The target was a Cystatin-B-like protein from octopus.

Target sequence: MPLCGGLSDKKDITDEVKNLCDELKQKMEEKLGKKFKEFEALHFKQQLVSGMNYFVKIHVGSEECVHARIYQPFSDGVELTSIKGSMACADEIEYF

Starting minibinder sequence: MSKRERREKIFRKILKALVEMLKDNPEFREFLERLDEEELREELREYLEEVFKDFVKDPEEARELAEEIEEMAKKFAKFLKKVLKELQ

All structures and binding outcomes here were computed, and none was measured.

## Variant 1: N25H/L32Y

In the starting binder, our first reference, loop residue N25 lay against target S8, and L32 in helix 2 grazed target L3. The predicted effect of N25H/L32Y on binding was negligible, so the reference stayed. H25 hydrogen-bonded to the target backbone at G6, and Y32 at P2 and L3. Binder M21 and F28 lost some packing, perhaps cancelling those gains.

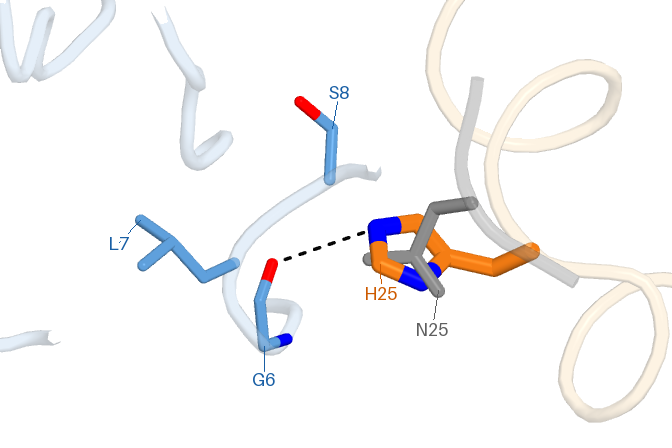
N25H beside target G6, L7 and S8, with the old side chain gray, the new one orange and target residues blue. In every panel, a dashed line is a polar contact in that particular model; only those that persist from model to model count as bonds in the text.

## Variant 2: D24L

D24, in binder helix 1, formed a salt bridge with target K11. D24L gave no real change in predicted binding and was set aside. Leucine packed against target K11 and Q46, and its backbone hydrogen-bonded to target D9, apparently making up for the lost charge pair.

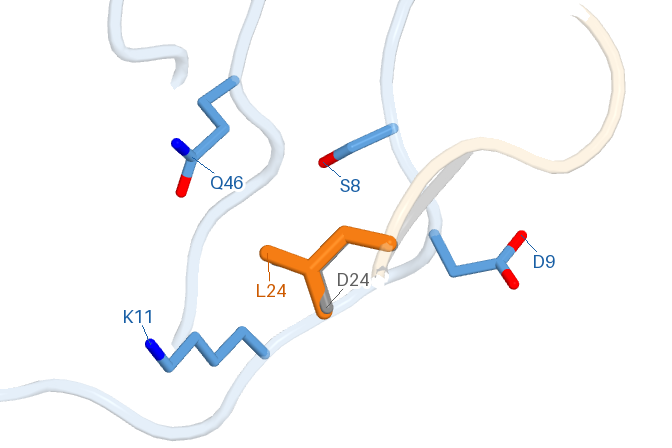
D24L with target S8, D9, K11 and Q46.

## Variant 3: N25S

This replacement shortened binder N25, the neighbor of target S8. Put simply, N25S was predicted to make the binder stick more tightly, and it became the reference. Serine still touched S8, while binder E50 reached target M1. That contact had also appeared in variant 2 without benefit, so the contacts left the gain unexplained.

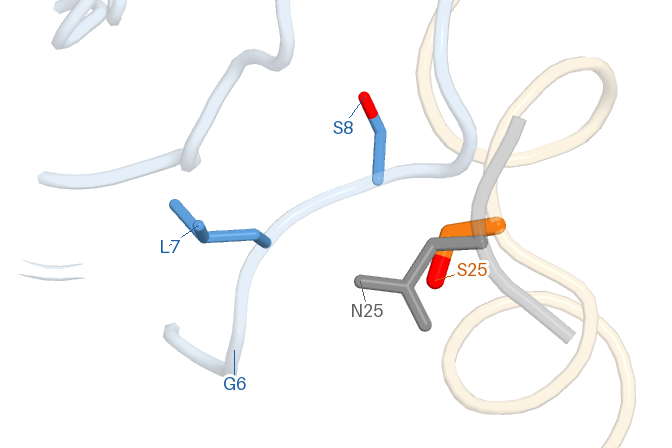
N25S with target G6, L7 and S8.

## Variant 4: K16D/Y47N

Binder K16, in helix 1, paired with target E16. Y47, in helix 3, covered target M1, L3, C4, L48 and V49 and hydrogen-bonded to the V49 backbone. The predicted outlook for K16D/Y47N was strongly negative, and we kept the reference. No reliable bound arrangement emerged. Either facing an acid with another acid or removing a broad aromatic surface could have been responsible.

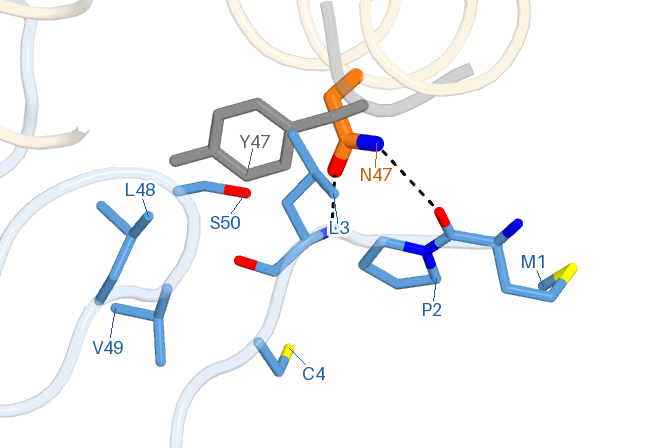
Y47N with target M1 to C4 and L48 to S50.

## Variant 5: L18M/F28A

Binder L18, in helix 1, only brushed target L48, while F28, in helix 2, packed against target L3 and L48. Once L18M/F28A was in the sequence, predicted affinity fell sharply, and the pair was dropped. M18 remained peripheral, A28 made no lasting contact, and the binder's salt bridge to target E16 vanished. Losing the ring between two leucines seemed the likelier cause.

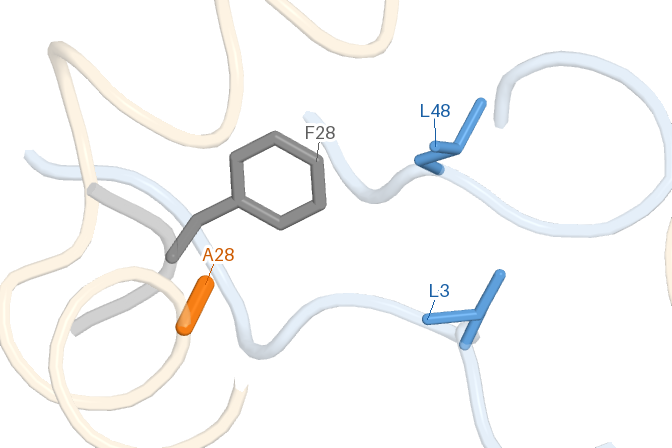
F28A with target L3 and L48.

## Variant 6: I14F

I14, in binder helix 1, rested on target F74. The short version for I14F was much worse predicted binding, so isoleucine stayed. The new ring still touched F74, and binder Y47 now did too. Contacts alone did not explain the loss, though the larger side chain may have distorted the fit around F74.

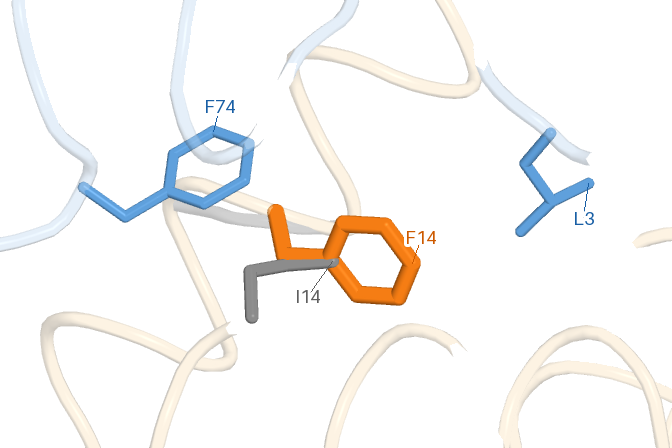
I14F with target L3 and F74.

## Variant 7: F31A

F31, in binder helix 2, packed against target P2 and L3. F31A had essentially no effect on predicted binding and was not kept. Alanine lost those contacts, but binder L32 settled onto L3, which may have made the ring dispensable.

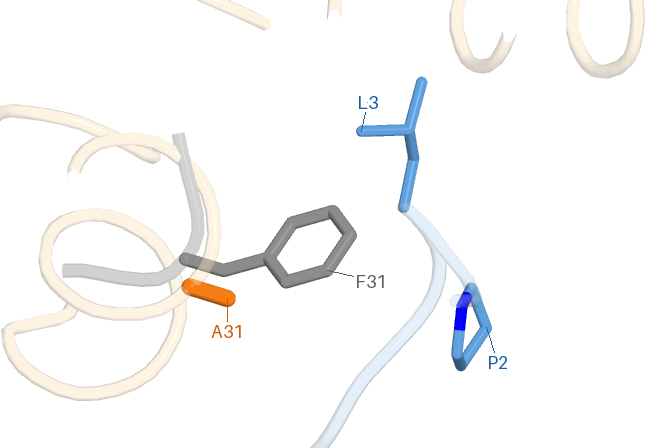
F31A with target P2 and L3.

## Variant 8: E50Q

Binder E50, in helix 3, touched target M1. E50Q left computed binding about level, and the reference stood. Glutamine gave up M1 and only skimmed target S50, suggesting that neither the charge nor the M1 contact mattered much.

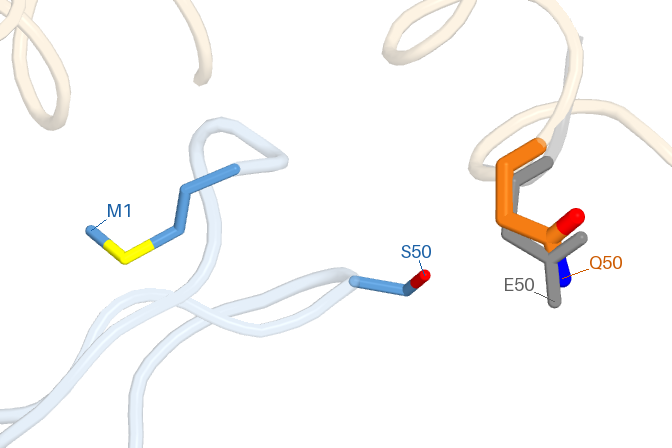
E50Q with target M1 and S50.

## Variant 9: I14F/F31L

Binder I14 lay on target F74, and F31 on target P2 and L3. Put simply, I14F/F31L was predicted to stick far less tightly, and it was discarded. F14 kept touching F74, but binder K13 lost its hydrogen bond to that residue's backbone, and L31 scarcely reached the target. Since I14F alone had been very costly and F31A tolerated, position 14 was the probable cause.

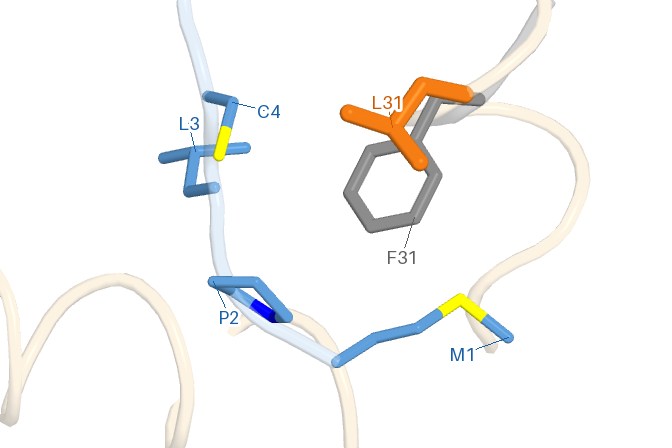
F31L with target M1, P2, L3 and C4.

## Variant 10: S2T/E20S

Binder S2, in the N-terminal loop, had no stable target contact, while E20, in helix 1, sat near the like charge of target E16. The predicted outlook for S2T/E20S was positive, and it became the reference. T2 stayed off the interface, and S20 hydrogen-bonded to target Q46. Trading repulsion for a hydrogen bond plausibly helped, although neither replacement was tested alone.

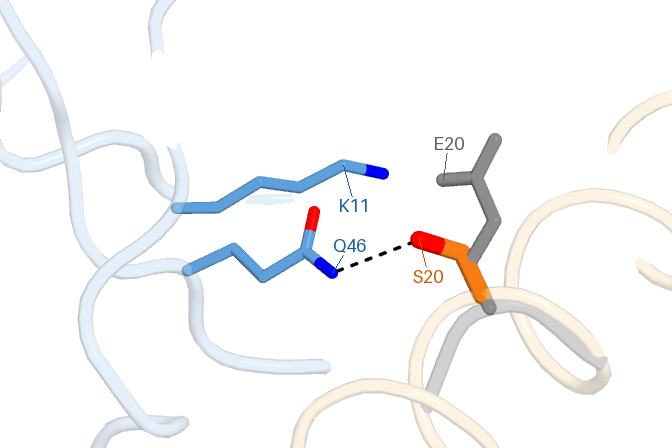
E20S with target K11 and Q46.

## Variant 11: M21F/F28Y/F31Y/L32H

Binder M21, in helix 1, packed against target Q46, L48 and M52. In helix 2, F28 touched target L3 and L48, F31 touched P2 and L3, and L32 grazed L3. With M21F/F28Y/F31Y/L32H in place, predicted affinity was lower, so the reference held.

F21 left Q46 and M52 for target L3, G6 and S8, and Y28 left L48. Y31 and H32 hydrogen-bonded to the target's M1 backbone, but binder I10 lost target F74 and the salt bridge to target E16 broke. The new rings may have favored the target's N-terminus at the expense of contacts elsewhere.

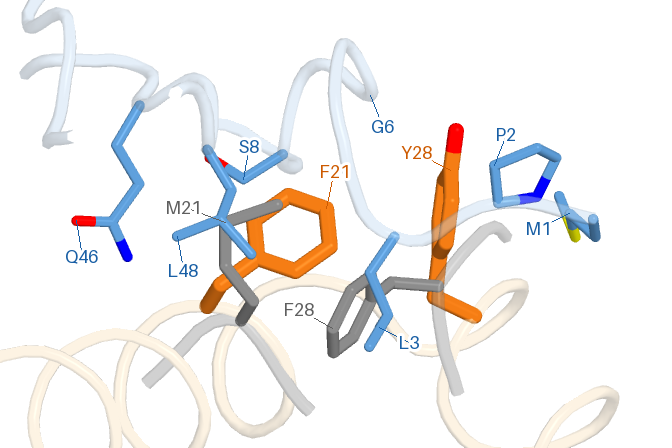
M21F and F28Y with target M1, P2, L3, G6, S8, Q46 and L48.

## Variant 12: L18I/S25R/E27V/F31L

Binder L18 brushed target L48, S25 touched S8, and F31 covered P2 and L3, while E27 in helix 2 had no regular partner. In short, L18I/S25R/E27V/F31L was predicted to bind far worse and was dropped. No trustworthy complex was modelled. A long, charged arginine might have fitted the loop poorly, but no single replacement could be blamed.

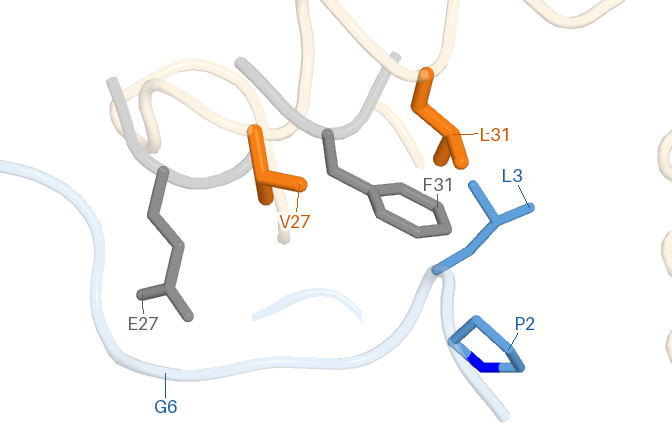
F31L and E27V, laid onto the reference's pose, with target P2, L3 and G6.

## Variant 13: M21I/D24G

Binder M21 lay on target Q46, L48 and M52. D24 now had a salt bridge to target K11 and hydrogen bonds to Q46 and the D9 backbone. The predicted effect of M21I/D24G was unfavorable, and the reference remained. I21 kept methionine's partners and added target Q47, G24 retained only the backbone bond, and binder S20 reached K11. The cost could have come from isoleucine's branched shape or from losing aspartate's contacts.

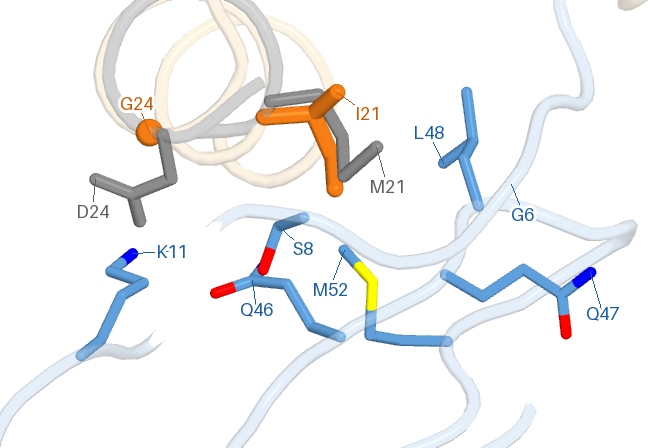
M21I and D24G with target G6, S8, K11, Q46, Q47, L48 and M52.

## Variant 14: F28A

Binder F28, which bridged target L3 and L48, was now replaced alone. F28A gave a far worse predicted binder and was not kept. Alanine reached neither leucine, binder M21 lost target Q46 and M52, and the salt bridge to target E16 disappeared again. The ring apparently supported the neighboring interface too, and its removal was enough to account for variant 5.

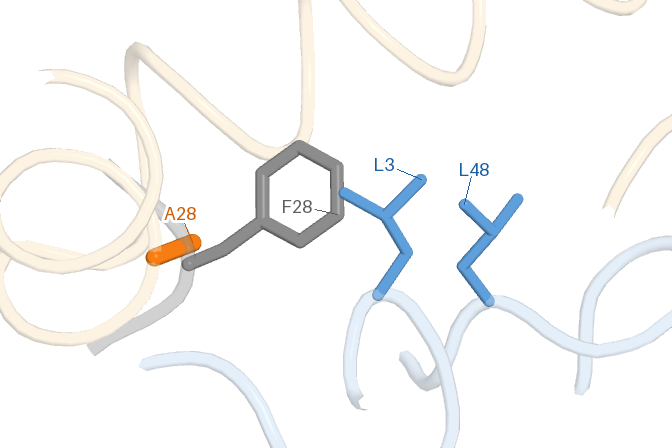
F28A with target L3 and L48.

## Variant 15: A17P

A17, within binder helix 1, sat against target F74. Put simply, A17P was expected to stick much less tightly, so alanine stayed. Proline touched both F74 and target M52, but it cannot donate a backbone hydrogen bond and probably strained the helix.

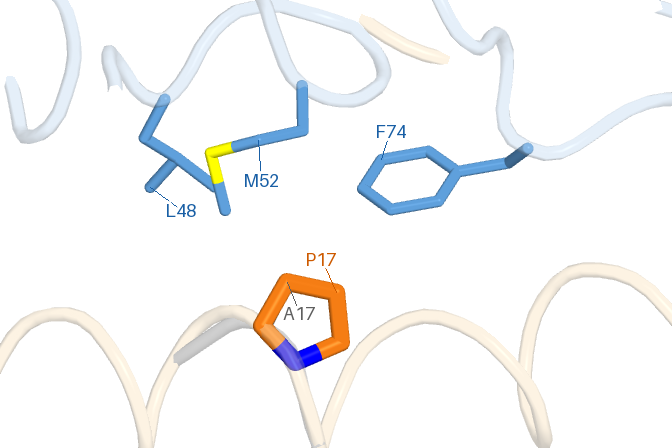
A17P with target L48, M52 and F74.

## Variant 16: I14V/L32I/E46K/Y47R

Binder I14 touched target F74, L32 grazed L3, and E46 in helix 3 grazed M1. Binder Y47 spanned target M1, L3, C4, L48 and V49. The predicted outlook for I14V/L32I/E46K/Y47R was very poor, and the reference was unchanged.

V14 still met F74, while I32 and K46 had no steady partners. R47 kept the V49 backbone bond but packed only against L3, and binder F31, E43 and V51 each lost a contact. As in variant 4, losing the tyrosine ring was a plausible cause, though not an isolated one.

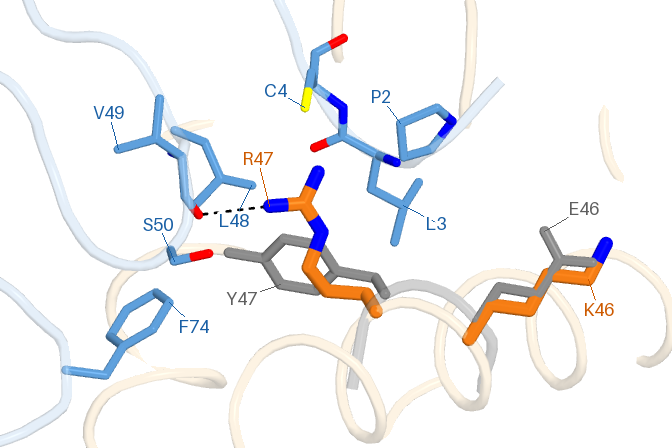
Y47R and E46K with target P2 to C4, L48 to S50 and F74.

## Variant 17: F55Y

F55, in binder helix 3, lightly touched target S75. Once F55Y was introduced, predicted affinity was about the same, and we left it out. Tyrosine made no lasting contact, consistent with a position at the rim of the interface.

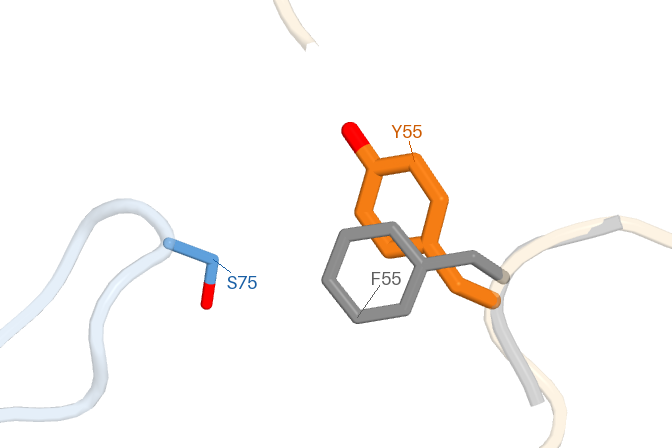
F55Y with target S75.

## Variant 18: D36S

D36 lay in a binder loop with no stable target contact. The short version for D36S was no appreciable change in predicted binding, so the reference stayed. Serine also found no partner, presumably because the position was too distant.

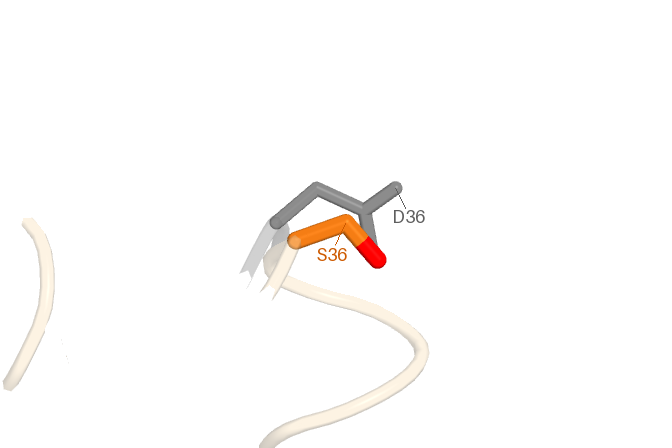
D36S, with no target residue near enough to draw.

## Variant 19: D24G/P26K/F55I/K78E

Binder D24 engaged target D9, K11 and Q46, and P26, at the start of helix 2, touched D9. F55 grazed target S75, and K78 in helix 4 had no steady contact. The predicted effect of D24G/P26K/F55I/K78E was favorable, making it the reference.

G24 kept its backbone bond to D9, K26 added a backbone hydrogen bond to the same residue, and binder S20 gained one to K11. I55 remained marginal and E78 stayed off the interface. Unlike proline, lysine has a backbone NH to donate, and its charge could suit the acidic D9, but the credit belonged to the set. Because D24G appeared here too, M21I became the likelier liability in variant 13.

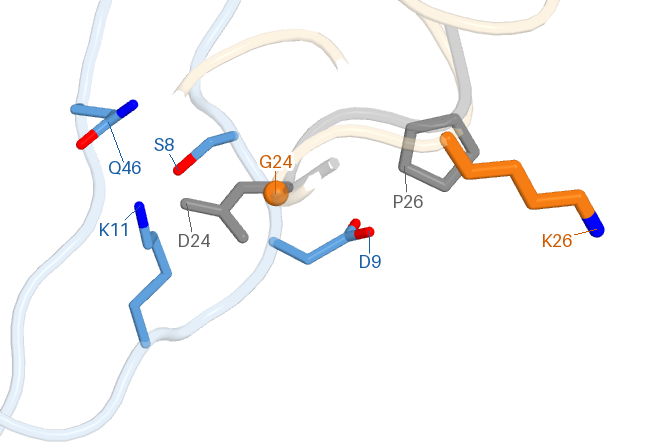
D24G and P26K with target S8, D9, K11 and Q46.

## What the predictions favored

Variant 19 was the best design overall, with a confidently modelled interface and far better predicted binding than the start. It carried S2T/E20S/D24G/N25S/P26K/F55I/K78E.

Final sequence: MTKRERREKIFRKILKALVSMLKGSKEFREFLERLDEEELREELREYLEEVFKDIVKDPEEARELAEEIEEMAKKFAEFLKKVLKELQ

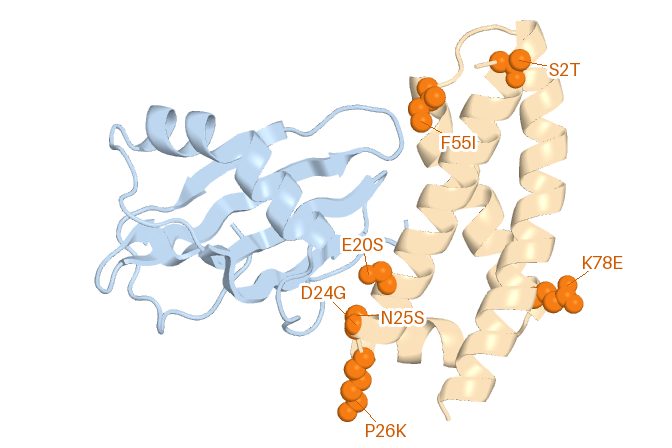
The final complex, with the target pale blue, the binder pale orange and side chains differing from the start as orange spheres.

The predictions favored hydrophobic cover for two target patches. Around target L3 and L48, binder F28 had the clearest support for a large ring. Y47 supplied another ring and a bond to the target's V49 backbone, and flexible M21 extended the cover to target M52, though both were replaced only in combinations. Target F74 was cradled by binder I10, K13, I14, A17 and V51, with isoleucine preferred to phenylalanine at 14 and alanine to proline at 17.

Along the polar edge, the favored design had small serines at binder positions 20 and 25, backbone hydrogen bonds from 24 and 26 to target D9, and lysine at 16 opposite target E16. Binder positions 31, 36, 50 and 55 tolerated the single replacements tried. The predictions argued against shrinking F28, putting a ring at 14 or placing proline at 17 and, less directly, against replacing Y47 or M21 or setting acidic side chains near target E16.